# Tuning a helical minibinder against a DUF4242 protein

The starting design was an 89-residue minibinder whose helix 4 lay across the strands of a DUF4242 domain-containing protein from Hyphomonas sp. Structures and outcomes here were all computed, and the binding judgments reflect predicted interface quality without experimental support.

Target sequence: MTEQRFTIHQTGSTQELDAIHRALADEPAITAIVEESGRHYSVPDGDDLPEWTALRVYCQTDGDVAAFMDALRHRLAERLGWQVVNEVTFASF

Starting binder: SLKHAKRLVKHMLDFKKEAEKKGLSEDEQMKELMKRVMEFVKENPDLREYVEKNFGGDIQSPNFLAAVQSEYAFIKKNPAEMEAELAAN

Predicted complex (target, then binder):
């Protein structure tokens, strides 16, 4: 198993992301979570959007991080409902 | 896949070093970062395909823009970690 990272983020609201953050405490493969936020810059017109908030999630996995994120999305949906999970975006760089 | 993501991260890290050397404000950095990332992705068709596949099909989407900005914030707070991660490949 190796440590990998990804983000879960939401723009404008933090309600659904906060619920997810609390639920992640029950995920044994997750080793750390760091919360970050910032201004949202649009390109090319420069319009400002509401702030983004992100959870940077570190996990121990022996597979593809994309597969872990997909499985996690489904576990979260079982627990919190798709109405919560569909409000956030999972991303991996 | 992961190789493409690391190309984006390296591009952003290289920009950060340049921006700090030039003394750009945070607002200046973010506007220039977004411009440079968009240009980089356009110039690299395999990277563009990766971005479109993984971030909702449009490189100007709020999902991709937010992901770039959050990753850049991480790079700014953790530059040594990012240097080590890139060097391991």
């Amino acid at each position: 198993m190796t440590e990998q990272r990804f983000t879960i983020h939401q723009t404008g609201s933090t309600q659904e992301l906060d619920a997810i953050h609390r639920a992640l405490a029950d995920e044994p493969a997750i080793t750390a979570i760091v919360e970050e936020s910032g201004r949202h810059y649009s390109v090319p017109d420069g319009d400002d959007l509401p702030e983004w908030t992100a959870l940077r999630v570190y996990c121990q996995t022996d597979g593809d991080v994309a597969a872990f994120m997909d499985a996690l999305r489904h576990r979260l949906a079982e627990r919190l409902g798709w109405q919560v999970v569909n409000e956030v975006t999972f991303a991996s760089f | 896949s992961l190789k493409h993501a690391k190309r984006l991260v390296k591009h952003m890290l290289d920009f950060k070093k340049e921006a700090e050397k030039k003394g750009l404000s945070e607002d200046e950095q973010m506007k220039e970062l977004m411009k440079r990332v968009m240009e980089f992705v356009k110039e690299n068709p395999d990277l563009r395909e990766y971005v479109e596949k993984n971030f909702g099909g449009d490189i100007q989407s709020p999902n991709f823009l937010a992901a770039v900005q959050s990753e850049y914030a991480f790079i700014k707070k953790n530059p040594a970690e990012m240097e080590a991660e890139l060097a391991a490949n």

On helix 4, the binder's Q69 hydrogen-bonded to the target's W52 and the backbone of Y41, while the binder's F74 rested against the target's R5 and R56. Helices 1 and 4 gathered around the target's last residue, F93, and helix 2 met its loop at Y41 and V43. The binder's E71 and E85 formed salt bridges with the target's R5. Every change below was made in the binder, on the best design so far.

## Around the target's F93, R5 and W52

Step 1 combined A5->K near the N-terminus, M12->Q in helix 1 and E81->Q in helix 5, and with these in place the binder was predicted to bind better. K5 kept alanine's contact with the target's F93, Q12 drew back from that ring, and position 81 went from grazing the target's Y58 to grazing R5. Elsewhere, the binder's S70 gained a hydrogen bond to the target's E36, while E71 lost its salt bridge. These mixed shifts offered no clear explanation. All three changes were carried forward.

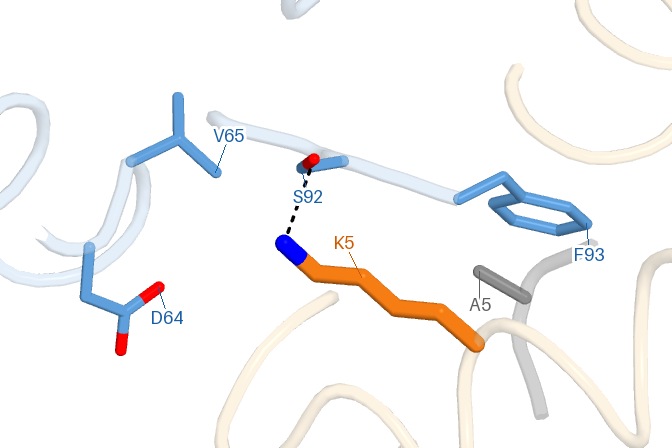
A5->K near the target's S92 and F93, with the old side chain gray, the new one orange and target residues blue. Here and below, any dashes link polar atoms that lie close in one sampled model; the description keeps to bonds found in a majority of the models.

Step 2 tried F74->R in helix 4, and predicted affinity was far lower than for the best design so far. Phenylalanine had lain against the target's R5 and R56, whereas the variant could not be placed reliably on the target. An aromatic face suits arginine's flat, charged group, and another positive charge there was probably repelled. F74 stayed.

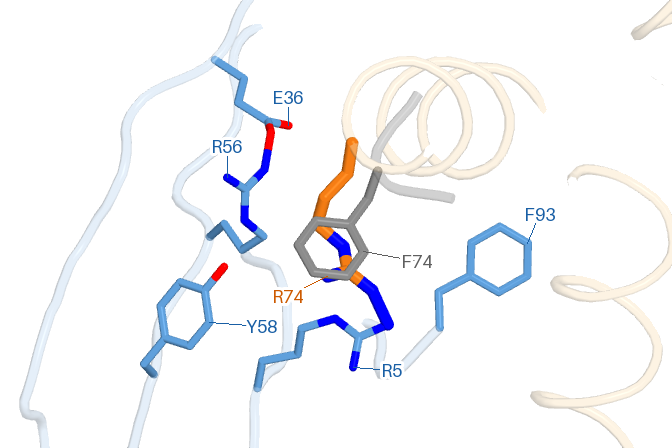
F74->R among the target's R5, E36, R56 and Y58.

Step 3 made L8->V and H11->F in helix 1 and A73->L in helix 4, which appeared to raise predicted affinity. V8 touched the target's F93 as leucine had, and neither residue at position 11 held a lasting contact. L73 reached the target's W52, which alanine by then no longer steadily touched. Extra nonpolar surface against tryptophan may have helped, though no change was tested alone. This became the best design so far.

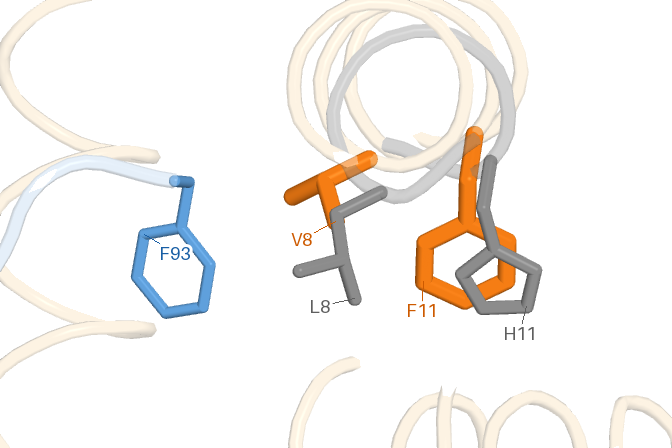
L8->V and H11->F, shown with the target's F93.

Step 4 brought N63->T, Q69->F and F74->N to helix 4, a set that was very harmful to predicted binding. No dependable binding position emerged. The changes replaced N63's hydrogen-bonding amide at the target's T89, Q69's at Y41 and W52, and the ring beside R5 and R56. Any of these losses could have mattered, and the set was dropped.

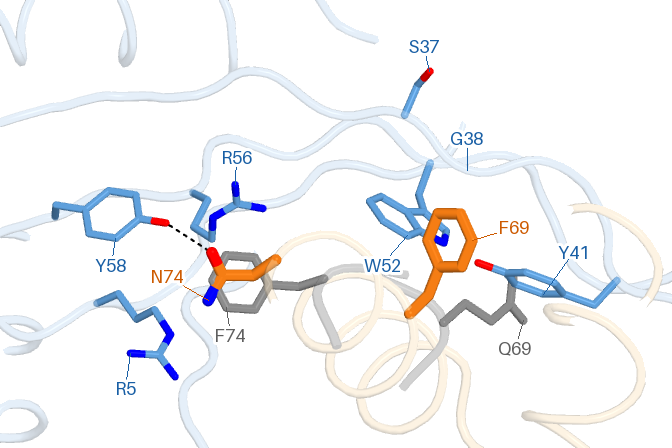
Q69->F and F74->N with the target's Y41, W52, R5 and R56.

## The target's R39 to V43 loop and its neighbors

Step 5 introduced L65->Q in helix 4, and the model had the binder holding the target better. Leucine had leaned on the target's H40; glutamine lay against S42 and hydrogen-bonded to the backbone of V43. The binder's Q69 also gained a hydrogen bond to S42. An amide probably suited this loop's polar groups, even though the binder's K31 now sat near the target's similarly charged R39. Q65 was kept.

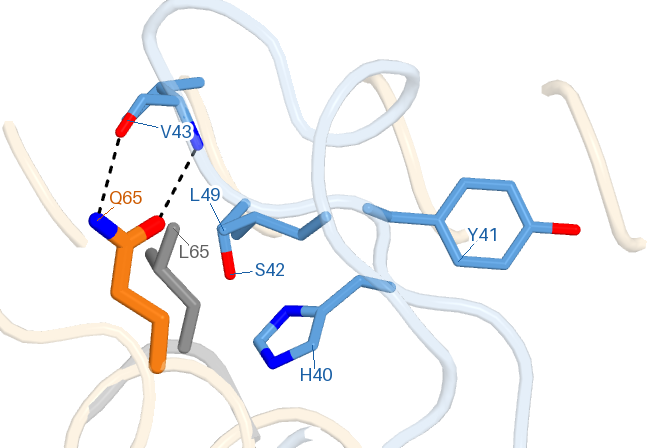
L65->Q beside the target's H40, S42 and V43.

Step 6 joined D27->E in helix 2 with Q69->Y and F74->H in helix 4, giving a variant with much lower computed affinity. E27 still touched the target's Y41 but lost aspartate's hydrogen bond to it and the salt bridge with R39. Y69 contacted the target's H40, Y41 and W52 without glutamine's hydrogen bonds. H74 remained against the target's arginines and hydrogen-bonded to R5. The lost polar links at the loop were a plausible cost, and none of the changes was retained.

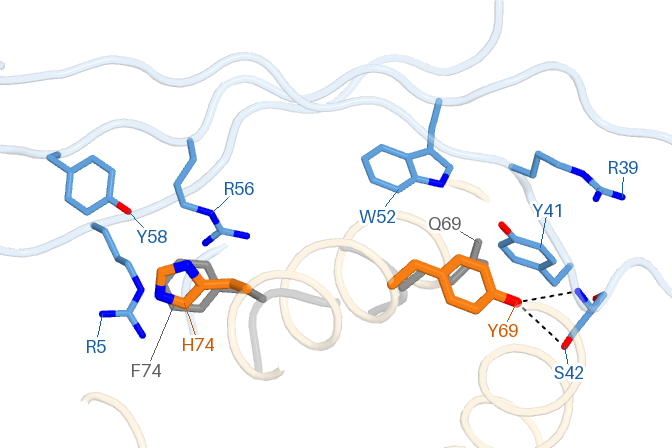
Q69->Y and F74->H near the target's Y41, S42, W52, R5 and R56.

Step 7 tested M82->F in helix 5, which seemed to leave predicted affinity far lower. Methionine had only brushed the target's R5, and phenylalanine made fuller contact. Across the interface, however, the binder's Q69 lost its hydrogen bond to the target's S42. The rigid ring may have shifted the binder, but the local contacts did not explain so large a drop. M82 remained.

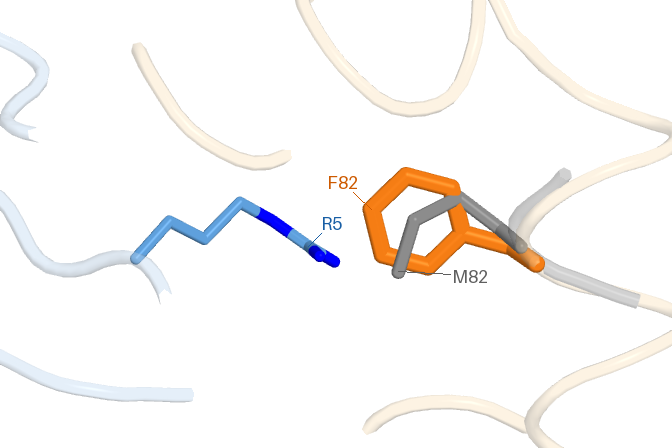
M82->F next to the target's R5.

Step 8 grouped D27->N in helix 2, Y50->W in helix 3 and P62->I in helix 4, and the effect on modelled binding was strongly harmful. Neutral N27 kept a hydrogen bond to the target's Y41 but gave up the salt bridge with R39. W50 reached the target's F93, where tyrosine had skimmed S92, and I62 traded the target's L49 for T11 and H40. The new nonpolar contacts apparently did not offset what was lost, and the group was discarded.

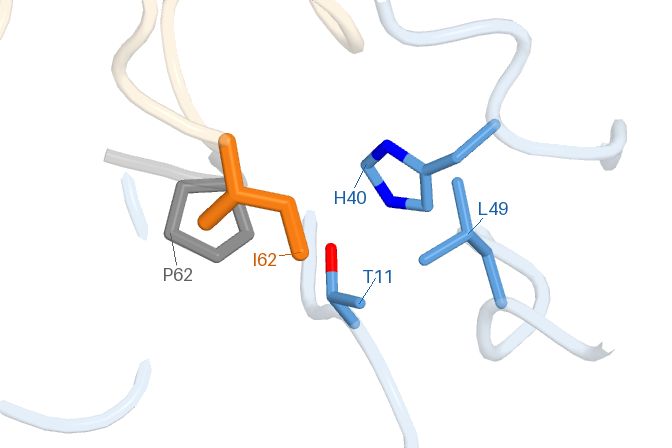
P62->I with the target's T11, H40 and L49.

## Helix 4 across the target's strands

Step 9 placed F64->M, Q65->N and E71->D in helix 4, and the binder was expected to bind far worse. M64 lost phenylalanine's faint contact with the target's F93. The shorter N65 met the target's H40 and the backbone of Y41 instead of S42 and V43. D71 preserved both the F93 contact and glutamate's salt bridge, by then with the target's R56. Reach at position 65 may have mattered, although it was not isolated. The changes were set aside.

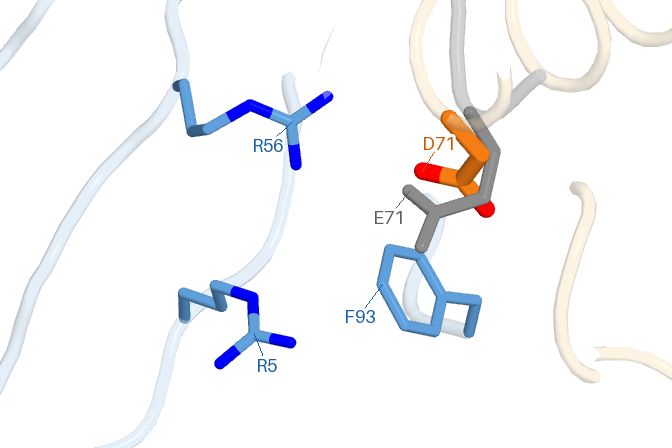
E71->D near the target's R5, R56 and F93.

Step 10 made F74->L alone, and predicted affinity fell sharply. Leucine still touched the target's R5 and R56, while the binder's D27 and P62 lost their packing against the target's Y41 and L49. Together with the earlier replacements, this suggested that the site favored a flat, nonpolar ring, and that hydrophobicity alone was insufficient. F74 was retained.

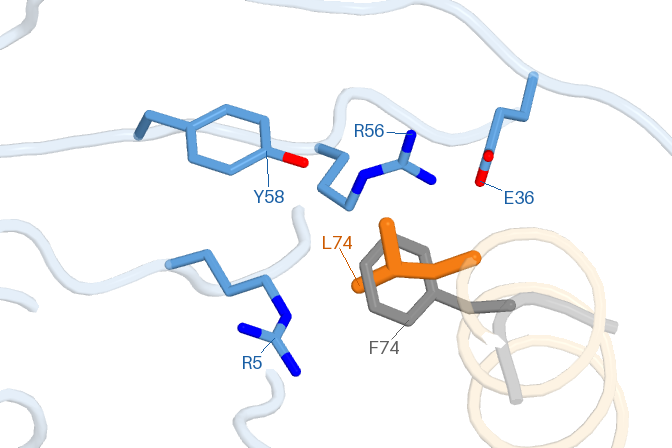
F74->L beside the target's R5 and R56.

Step 11 combined V8->L in helix 1, F55->L in the loop before helix 4 and A66->L within that helix, apparently leaving computed affinity much lower. L8 kept the contact with the target's F93, and L55 kept F93 while exchanging A91 for S92. L66 added the target's H9 and H40 to alanine's contact with W52, but the binder's neighboring A67 lost H9. Crowding under helix 4 was one possible cause. None was carried forward.

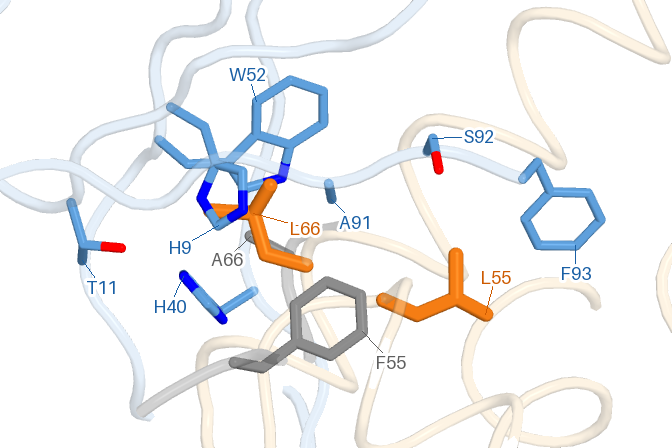
A66->L and F55->L with the target's H9, H40, W52, A91 and F93.

Step 12 tried A67->L in helix 4, which was severely detrimental to predicted binding. Alanine had fitted against the target's H9 and F93, whereas leucine touched A91 and F93. The binder's F55 lost its contacts with those same two residues, so the larger side chain probably displaced a useful neighbor. A67 stayed.

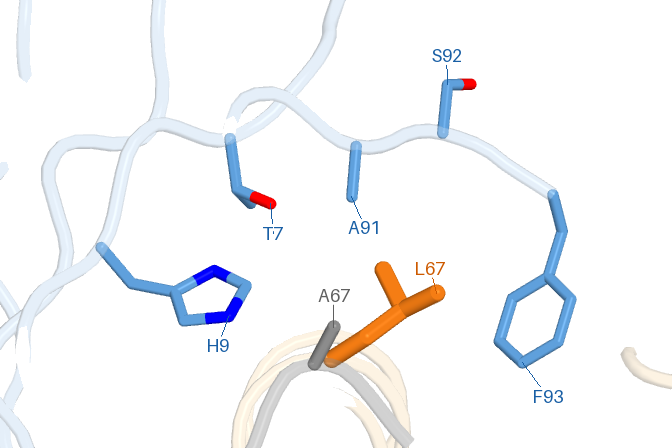
A67->L among the target's H9, A91 and F93.

Step 13 put S70->H, E71->Y and F74->Y into helix 4, and with them the binder was modelled as binding far worse. H70 kept the target's W52, reached T7 and H9 and hydrogen-bonded to E36, but serine's backbone hydrogen bond to R56 disappeared. Y71 kept the target's F93 without the R56 salt bridge, and Y74 touched the same arginines as phenylalanine. Weaker polar pairing with R56 may have contributed. The set was rejected.

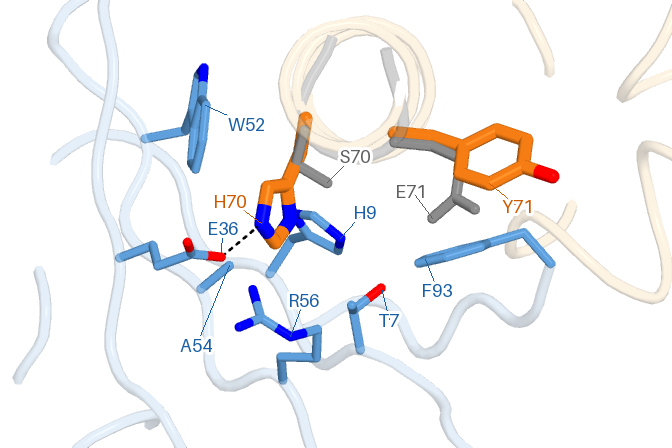
S70->H and E71->Y near the target's H9, E36, W52, R56 and F93.

## The rim of the interface and its links to helix 4

Step 14 introduced E85->D in helix 5, and the variant's predicted affinity was lower. Glutamate had formed a salt bridge with the target's R5, which aspartate only just reached. With the charge unchanged, the shorter side chain was the likely cause. E85 was kept.

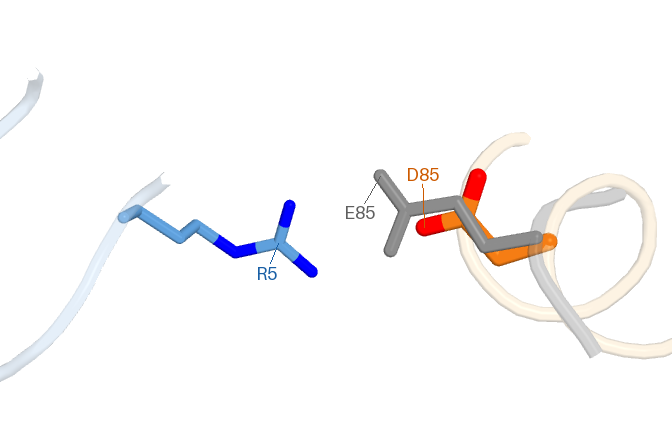
E85->D beside the target's R5.

Step 15 paired V8->L in helix 1 with D27->E and M38->Y in helix 2, which seemed to reduce expected affinity greatly. L8 and Y38 preserved the old contacts with the target's F93 and V43, respectively. E27 again lost the salt bridge with the target's R39 and the hydrogen bond to Y41, hinting that length mattered as well as charge, though other changes accompanied it both times. The best design so far stood.

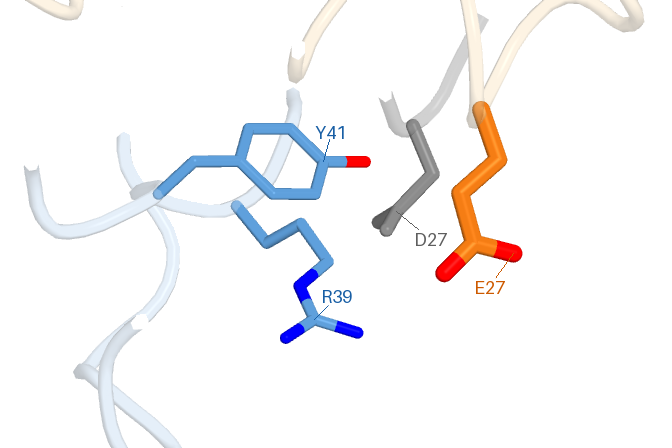
D27->E with the target's R39 and Y41.

Step 16 made A66->H, A67->Y and V68->W in helix 4, and this was harmful to computed binding. H66 extended beyond the target's W52 to hydrogen-bond with T11 and the backbone of P50. Y67 spread across the target's strands and hydrogen-bonded to the backbone of F93, a residue that W68 touched as valine had. Meanwhile, the binder's D27 lost the target's Y41, and its neighbor E26 took over. The added bulk may have reseated the binder despite the broader contact. The changes were dropped.

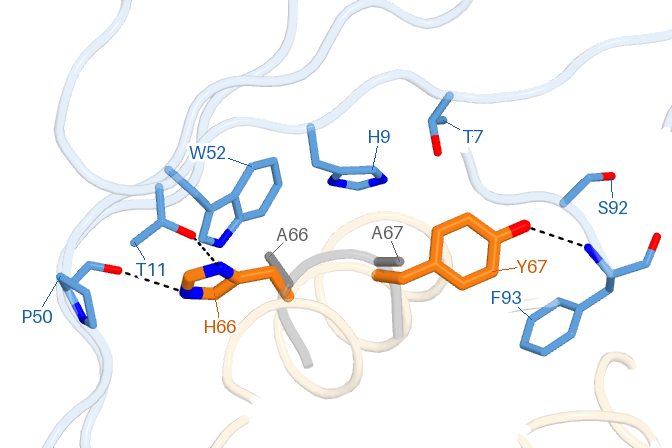
A66->H and A67->Y with the target's H9, T11, P50, W52 and F93.

Step 17 tested Q60->E in the loop before helix 4, and the binder was predicted to bind better. Glutamine had grazed the target's V43, glutamate made no persistent contact, and nothing else was gained or lost. The contacts did not explain the improvement. E60 was carried forward.

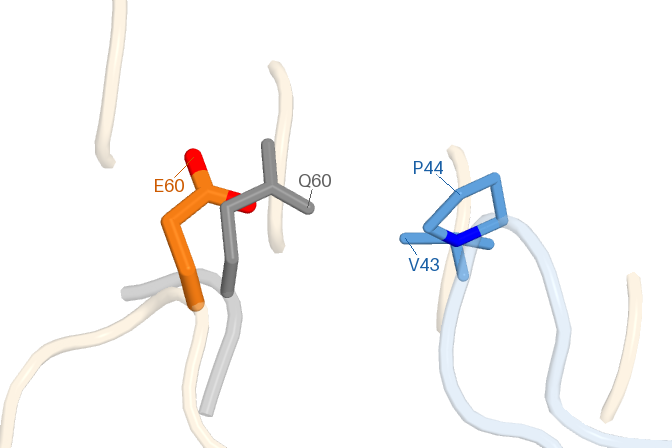
Q60->E near the target's V43 and P44.

Step 18 combined M38->L in helix 2, S70->F in helix 4 and E85->F in helix 5, and modelled affinity was far lower. The binder could no longer be positioned with any certainty. Previously, M38 had touched the target's V43, S70 had sat by W52 and R56, and E85 had paired with R5. Crowding at position 70 and loss of the salt bridge were both plausible causes. The set was not kept.

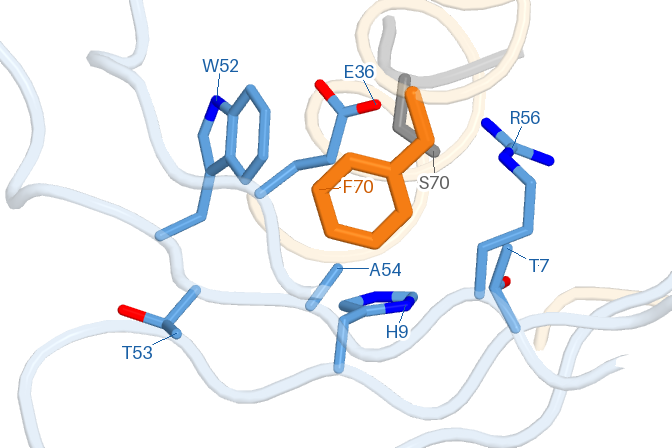
S70->F among the target's H9, E36, W52 and R56.

## The interface as a whole

The best design overall came from step 17 and carried A5->K, L8->V, H11->F, M12->Q, Q60->E, L65->Q, A73->L and E81->Q. Its interface was modelled with confidence, and its predicted binding was far better than the starting design's.

Final binder: SLKHKKRVVKFQLDFKKEAEKKGLSEDEQMKELMKRVMEFVKENPDLREYVEKNFGGDIESPNFQAAVQSEYLFIKKNPAQMEAELAAN

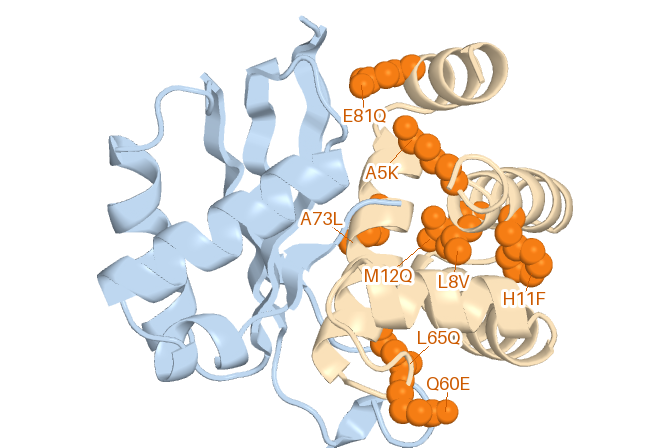
The final complex, with the target pale blue, the binder pale orange and side chains that differ from the start as orange spheres.

The predictions favored a binder anchored by helix 4. Against the target's R5 and R56, they preferred phenylalanine at binder position 74, flanked by the acidic E71 and by a glutamate at 85 long enough to reach R5. Along the target's R39 to V43 loop, they favored glutamines at binder positions 65 and 69 and aspartate at 27, while the binder's N63 hydrogen-bonded to the target's strands. Nonpolar binder residues covered the rest: V8, V9, F64 and V68 at the target's F93, F55 at A91, and L73 at W52. Evidence from single changes was available for positions 65, 74 and 85, whereas the preferences at 27, 63, 69 and 71 rested on grouped changes.

The predictions also favored small side chains at binder positions 66, 67 and 70, where helix 4 lay close to the target, with 67 the only one tested alone. They argued against positive charge at 74, a ring at 82, and trading well-placed hydrogen bonds or salt bridges for bulk, even when the larger residue touched more of the target.